# Reshaping a nanobody against an MmcQ-like protein

The target, an MmcQ-like protein from Burkholderiaceae: MVQKNDVVDDWRAFCLSMPAAIEDMPFGPEVLVYKVAGKVFALLAWQDEPPRMNLKCEPNLALSLRQEYPSVTGGYHMNKKHWNTVQLDGVIDEETIQDWVRASYDLVYLSLPKKIQQQMLSMTYEV

The starting binder, a nanobody: QVQLQESGGGLVQAGGSLRLSCAASGNTRTIYGMGWYRQAPGKEREFVAAIDWTGITIYADSVKGRFTISRDNAKNTVYLQMNSLKPEDTAVYYCASSKKYYWGQGTQVTVSS

Predicted starting complex, target first:
């Protein structure tokens, strides 16, 4: 049987598995913030019932996801054009949410200057 | 588990070209980049080139302008186009996933003078 702490720890590990991702608490311990090169790609409100995650999303897709999934709403305390909030209530399967985390990360990563992207790749291969 | 399989090595005259391939299979969702290393007899393995899942590339200074790394997302395959080959490019070429957890078996490239 999966416990709430196991679910949160799994999502923390998944967010940290993204290349060069770091975890931060700029707003205190209630919200975990995941960044790449100083830019946020995910927030995890781990104390909520159920836990919630804010993810960056292409605007048209963000609207479509909100219409398709009751557990997806406009980004709480974020720019609602570019961010969704996803309830981690077990209704949406984990692999789908993982794909959305990867898509959020990709949007942020691709917004970085090419030189920064190359520096990050060099660090990965220890060049 | 991820499996990497190299191909395309062989014997070529100096000034010639070869194209190496590295096909990834298995749980490829966890791969964020792939790169090439090479090892000549009696030498340490050295970095050649890498490409990430978005297409950003890096190259060792010794191969810049001569080698091009590219990818085919649909085939989970990365290519290394090697032009203007020199005898000092002779080595076993290995592909590796990001963080170097997975390695291919190696493919021999021999450049004759």
């Amino acid at each position: 049987m999966v416990q709430k702490n196991d679910v949160v720890d799994d999502w923390r590990a998944f967010c940290l598995s993204m290349p060069a991702a770091i975890e931060d608490m700029p707003f205190g311990p209630e919200v975990l913030v995941y960044k790449v090169a100083g830019k946020v790609f995910a927030l995890l409100a781990w104390q909520d019932e159920p836990p919630r995650m804010n993810l960056k999303c292409e605007p048209n897709l963000a609207l479509s996801l909100r219409q398709e999934y009751p557990s997806v709403t406009g980004g709480y305390h974020m720019n609602k054009k570019h961010w969704n909030t996803v309830q981690l209530d077990g209704v949406i399967d984990e692999e789908t949410i993982q794909d959305w985390v990867r898509a959020s990360y990709d949007l942020v990563y691709l917004s970085l200057p090419k030189k920064i992207q190359q520096q990050m790749l060099s660090m990965t291969y220890e060049v | 588990q991820v499996q990497l399989q190299e191909s395309g090595g062989g014997l070529v005259q100096a000034g010639g070209s070869l194209r190496l391939s590295c096909a990834a299979s298995g749980n490829t969702r966890t791969i964020y980049g792939m790169g090439w290393y090479r090892q000549a007899p009696g030498k340490e393995r050295e970095f050649v080139a890498a490409i990430d899942w978005t297409g950003i590339t890096i190259y060792a200074d010794s191969v810049k302008g001569r080698f091009t790394i590219s990818r085919d997302n649909a085939k989970n395959t990365v290519y290394l186009q090697m032009n203007s080959l020199k005898p000092e490019d002779t080595a076993v070429y290995y592909c590796a996933s990001s963080k170097k957890y997975y390695w291919g078996q190696g493919t021999q490239v021999t450049v004759s003078s």

The binder sits against a helical face of the target that includes R102, D106, Y109 and Q118, and reaches Y125 near the chain's end. Numbering is sequential along each chain, with no antibody scheme.

Nothing here is measured in a lab: structures and outcomes alike are computed. Each variant is built on the best design so far, called the parent, and compared with it.

## 1. T30V/Y32R/G35I

In the binder's CDR1, T30 has no steady contact, Y32 rests on the target's M18 and P19, and G35 makes a backbone hydrogen bond to the target's Y125. With T30V/Y32R/G35I, the binder is predicted to hold the target far less firmly. No reliable pose emerges, and no single replacement can be blamed. The parent stays.

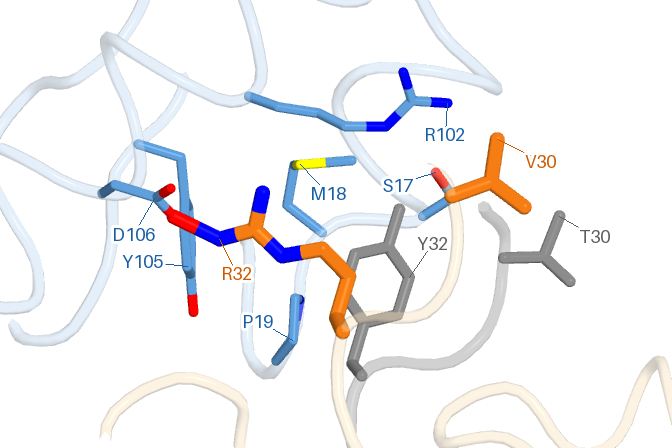
Y32R and T30V near the target's M18, P19 and R102, with old side chains gray, new ones orange and target residues blue. Throughout, dashed lines are the polar contacts of just the one model drawn; the description keeps to bonds found in a majority of the models.

## 2. W53F

W53, in CDR2, lies against the target's P19, Y105, D106 and Y109 and hydrogen-bonds to D106. The modeled complex suggests that W53F leaves binding about the same, so it is not kept. The smaller ring still touches D106 and Y109. The binder's Y32 picks up Y105 and a hydrogen bond to D106, perhaps compensating, while its K100 loses a salt bridge to the target's E126.

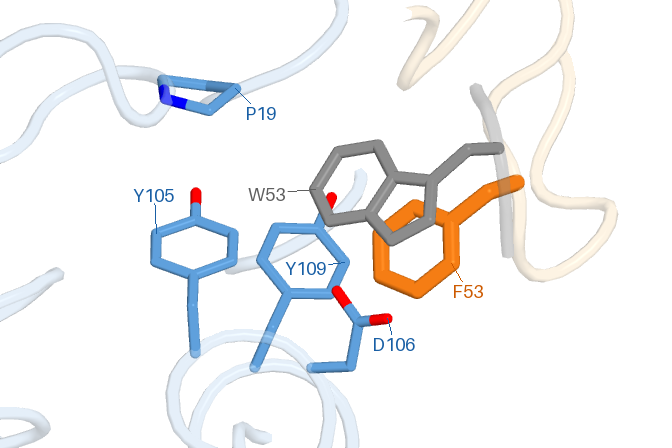
W53F beside the target's P19, Y105, D106 and Y109.

## 3. Y32H

The binder's Y32 covers the target's M18 and P19. My prediction is that Y32H weakens binding, so the parent stays. The complex has no dependable pose. Histidine is smaller and more polar, and probably suits this nonpolar patch less well.

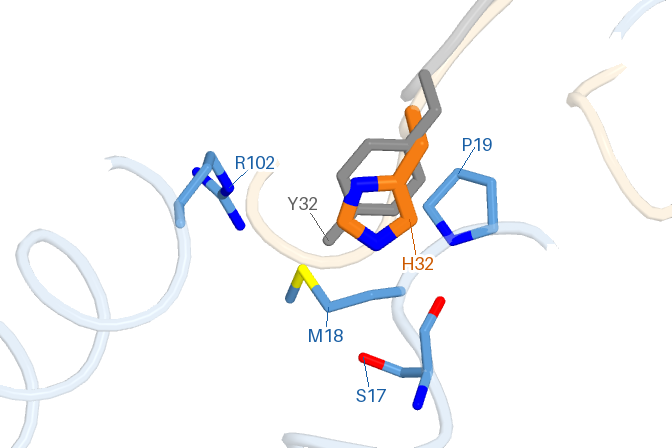
Y32H near the target's M18 and P19.

## 4. I56P

I56, in CDR2, leans on the target's K114, Q117 and Q118. For I56P, the predicted binding verdict is unfavorable, and the parent stands. The binder finds no convincing placement. Proline restricts the backbone and may distort the loop where the neighboring T57 hydrogen-bonds to the target's Q118.

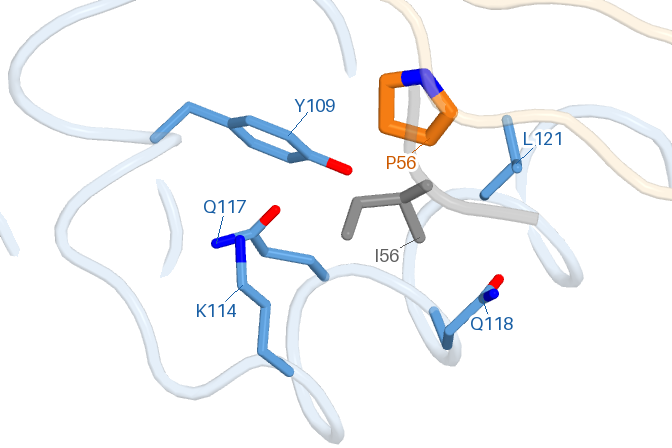
I56P beside the target's K114, Q117 and Q118.

## 5. A50G

The methyl group of A50, in CDR2, touches the target's Y125. With A50G, the binder is expected to hold the target less firmly, so alanine stays. The pose becomes uncertain. Glycine may remove a small support beneath the tyrosine, or make the strand too flexible.

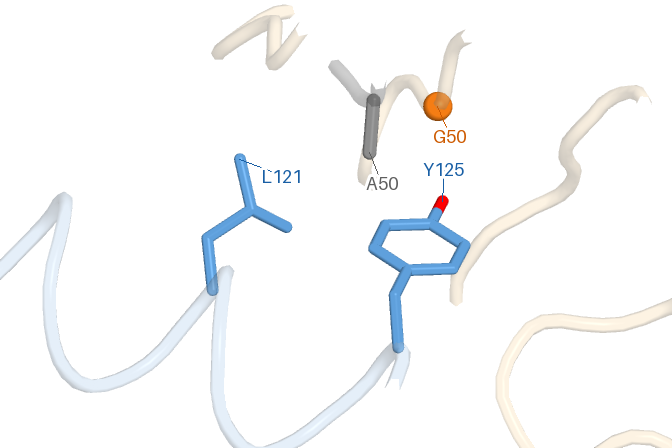
A50G near the target's L121 and Y125.

## 6. D52Y/T57I/K100R

In CDR2, D52 hydrogen-bonds to the target's Y109 and touches L121, while T57 makes a backbone hydrogen bond to Q118. K100, in CDR3, forms a salt bridge with the target's E126. The modeled complex suggests that D52Y/T57I/K100R greatly loosens binding, and the set is dropped. Without a trustworthy pose, the contacts cannot tell us which replacement matters.

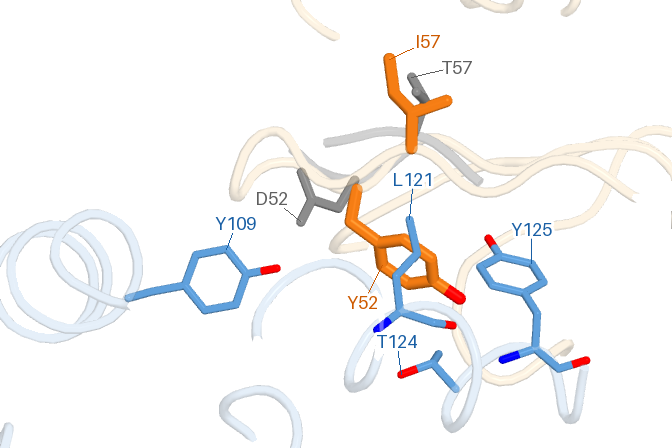
D52Y and T57I laid onto the parent's pose, near the target's Y109, L121, T124 and Y125.

## 7. S98E

S98, in CDR3, makes a backbone hydrogen bond to the target's Y125. My prediction is that S98E strengthens binding, and it becomes the parent. Glutamate keeps that bond and also lies along the target's T124 and Y125. No new salt bridge appears, so the benefit may come from the reach of a longer, still polar side chain.

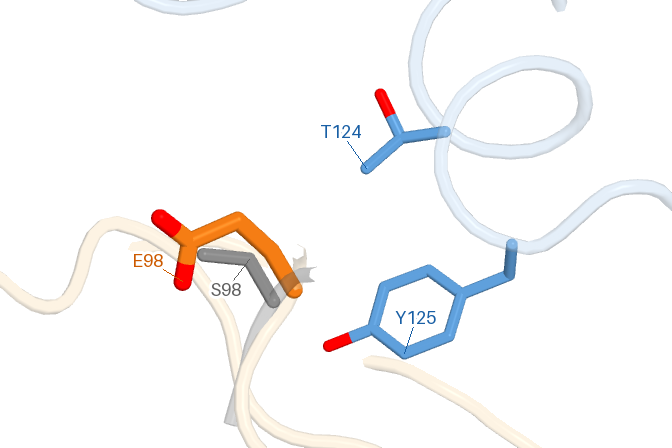
S98E beside the target's T124 and Y125.

## 8. D52I

The binder's D52 accepts a hydrogen bond from the target's Y109 and touches L121. For D52I, the computed binding verdict is strongly unfavorable, so the parent stays. No credible pose remains. Isoleucine cannot partner the tyrosine's hydroxyl, which is a likely cause.

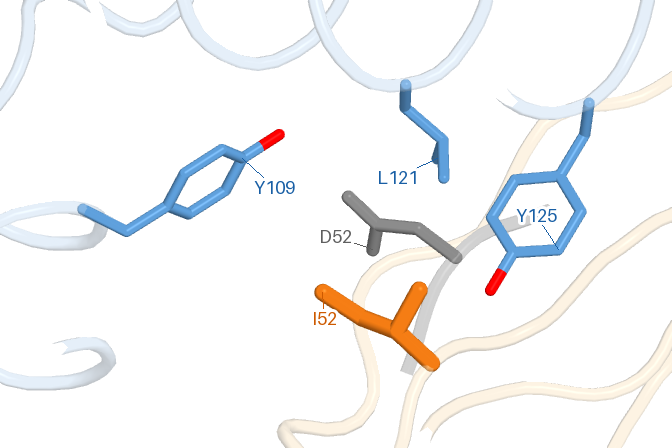
D52I near the target's Y109, L121 and Y125.

## 9. T54F

T54, in CDR2, sits against the target's Y109 and L110. With T54F, the binder is predicted to grip the target much less firmly, and threonine stays. The binder has no well-defined placement. A nonpolar ring might seem to suit these neighbors, but there is probably too little room against the helix.

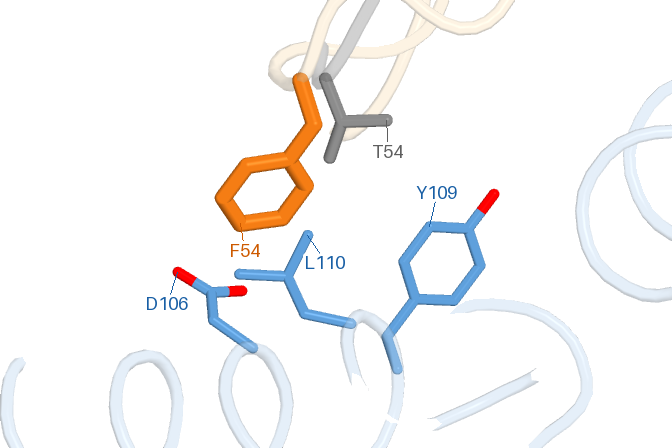
T54F beside the target's D106, Y109 and L110.

## 10. G33S/W53R/I56V

G33, in CDR1, makes a backbone hydrogen bond to the target's Y125. In CDR2, W53 covers the target's P19, Y105, D106 and Y109, and I56 touches K114, Q117 and Q118. The modeled complex suggests that G33S/W53R/I56V tightens binding, and all three go into the parent.

S33 keeps the backbone bond and adds side-chain packing and hydrogen bonding with the target's Y125. R53 forms a salt bridge with the target's D106 and hydrogen-bonds to the backbone of R102, despite sitting near that residue's like charge. V56 touches the target's Y109, Q117 and Q118. The new polar contacts could explain the gain, but none is tested alone.

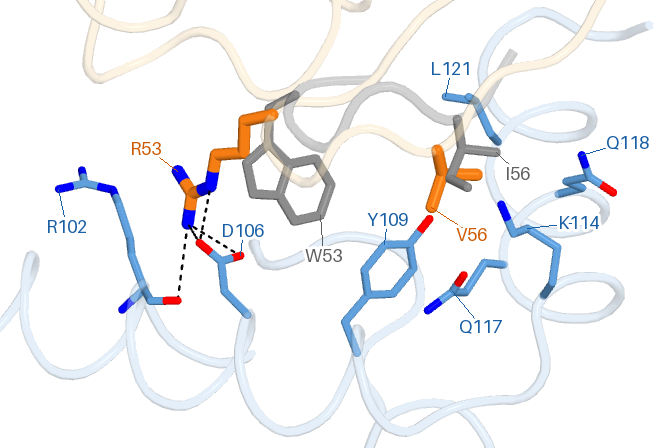
W53R and I56V near the target's R102, D106, Y109, Q117 and Q118.

## 11. Y32F

The binder's Y32 still rests on the target's M18 and P19. My prediction is that Y32F strengthens binding, so it is carried forward. The ring now nestles among the target's P19, Y105 and Y109, though the binder's D52, R53 and T54 each give up some packing. Losing the hydroxyl probably lets it settle into this nonpolar patch, which also fits the weaker prediction for histidine.

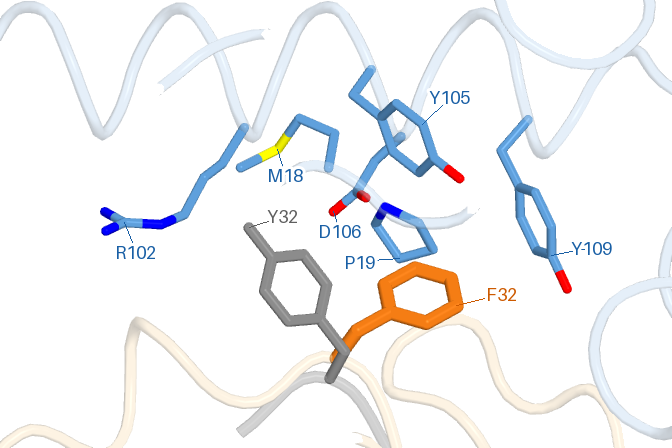
Y32F among the target's M18, P19, Y105 and Y109.

## 12. R29F/I51Y/T54A

R29, in CDR1, forms salt bridges with the target's E95 and D99 and a backbone hydrogen bond to R102. In CDR2, I51 grazes the target's L121, and T54 meets Y109 and L110. For R29F/I51Y/T54A, the predicted binding verdict is unfavorable, and the parent stands.

F29 only brushes the target's R102, Y51 has no lasting contact, and A54 keeps threonine's partners. Some contacts appear elsewhere, but the binder's T57 loses its bond to the target's Q118. The missing salt bridges are a plausible cause, though the replacements are not separated.

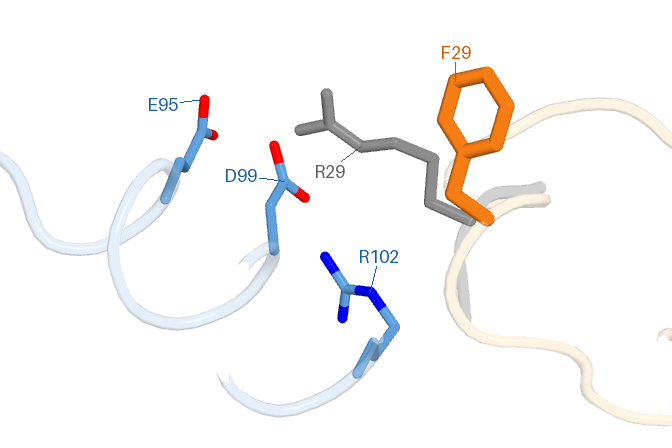
R29F near the target's E95, D99 and R102.

## 13. G35F

In the current parent, G35 only skims the target's Y125. With G35F, the binder is expected to hold the target far less firmly, so glycine stays. The ring reaches the target's L121, T124 and Y125, but the binder's S33 loses its hydrogen bonds and packing with Y125. The added bulk seems to push that tyrosine out of its seat.

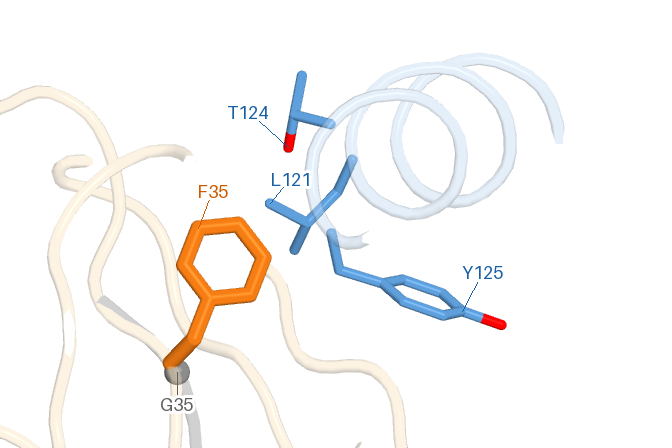
G35F beside the target's L121, T124 and Y125.

## 14. A50F

The binder's A50 lies against the target's Y125. The modeled complex suggests that A50F sharply loosens binding, and it is set aside. F50 still touches the tyrosine, and the binder's I58 now does too, but S33 again loses its hold on it. Since glycine also fares worse here, the space appears to suit a methyl group.

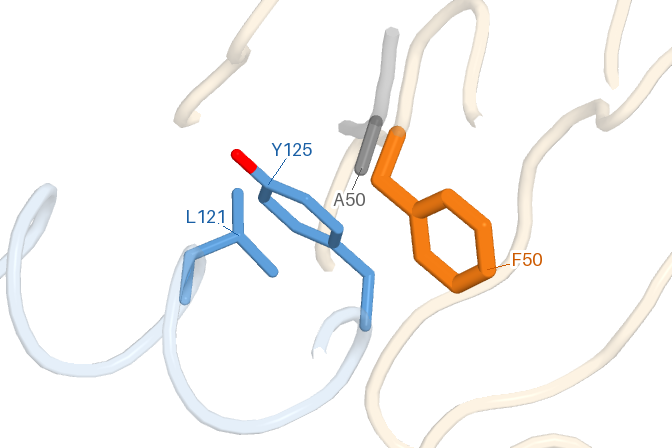
A50F near the target's L121 and Y125.

## 15. F32A/I51S/I58P

The binder's F32 sits among the target's P19, Y105 and Y109. In CDR2, I51 lightly touches the target's L121, and I58 covers Q118, L121 and S122. My prediction is that F32A/I51S/I58P greatly weakens binding, so the parent stays. No reliable pose is found. Stripping nonpolar surface and introducing proline could both contribute.

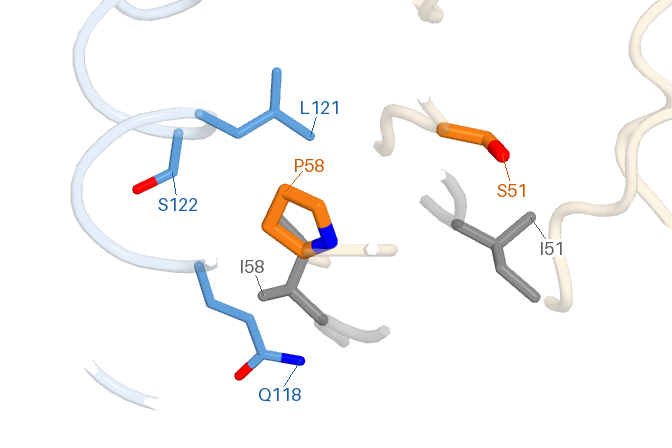
I58P and I51S near the target's Q118, L121 and S122.

## 16. D52L

The binder's D52 now both hydrogen-bonds to the target's Y109 and rests against it. For D52L, the computed binding verdict is strongly unfavorable, and aspartate stays. Leucine touches the target's Y109 and L121 but makes no hydrogen bond. As with isoleucine, nonpolar contact apparently cannot stand in for the carboxylate.

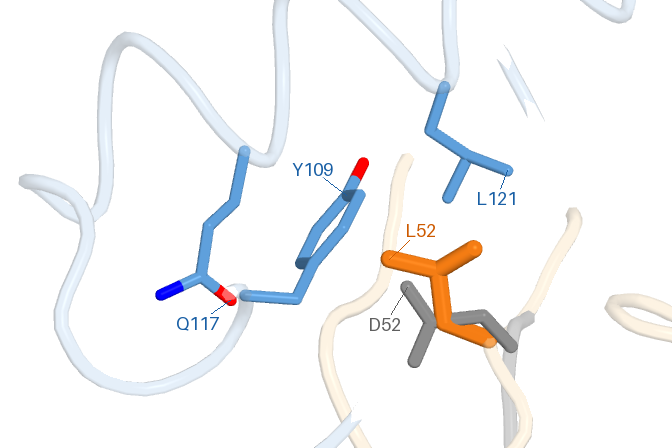
D52L beside the target's Y109, Q117 and L121.

## 17. E98I

The binder's E98 lies along the target's T124 and makes a backbone hydrogen bond to Y125. With E98I, the binder is predicted to hold the target less firmly, so glutamate stays. Isoleucine makes only glancing contact with either residue. Its shorter, branched shape may fit this stretch less well.

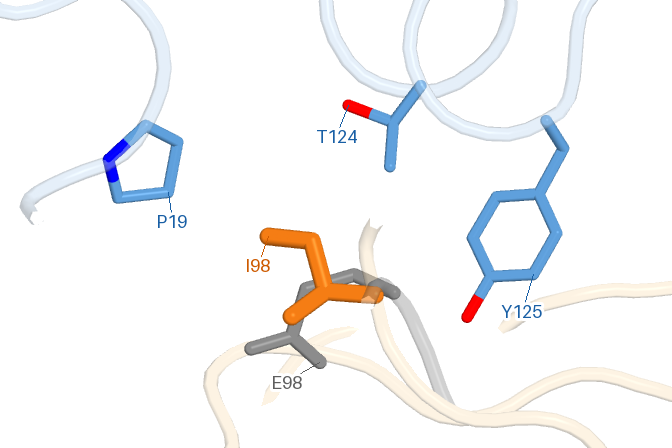
E98I near the target's P19, T124 and Y125.

## What this target wants

The best design comes from variant 11 and carries Y32F/G33S/W53R/I56V/S98E. It is predicted to bind far better than the start, with a confidently modeled interface.

Its sequence: QVQLQESGGGLVQAGGSLRLSCAASGNTRTIFSMGWYRQAPGKEREFVAAIDRTGVTIYADSVKGRFTISRDNAKNTVYLQMNSLKPEDTAVYYCASEKKYYWGQGTQVTVSS

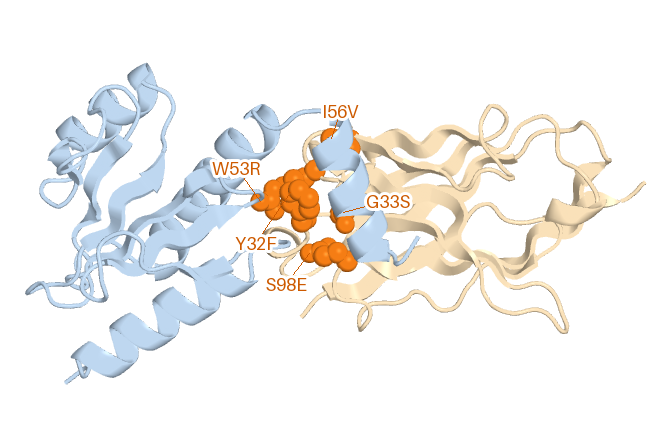
The final complex, with the target pale blue, the binder pale orange and the side chains changed from the start as orange spheres.

The predictions favor a snug seat for the target's Y125. The binder's S33, M34, Y37 and E98 hydrogen-bond to it, while F47 and A50 lie against it. Glycine is favored at binder position 35, alanine at 50 and glutamate at 98.

Along the target's helices, the predictions favor phenylalanine at binder position 32 for the P19, Y105 and Y109 patch, aspartate at 52 to bond with Y109, and a compact residue at 54. The binder's aliphatic V56 and I58 cover the region around the target's Q118. Its R29, R53 and K100 pair with the target's E95 and D99, D106 and E126, respectively, although no variant isolates the worth of those charges.

The predictions argue against large rings at binder positions 35, 50 and 54, nonpolar replacements at 52, histidine at 32 and proline at 56. On this target, added contact appears to be a poor trade when it costs the hydrogen bonds to Y109 or Y125.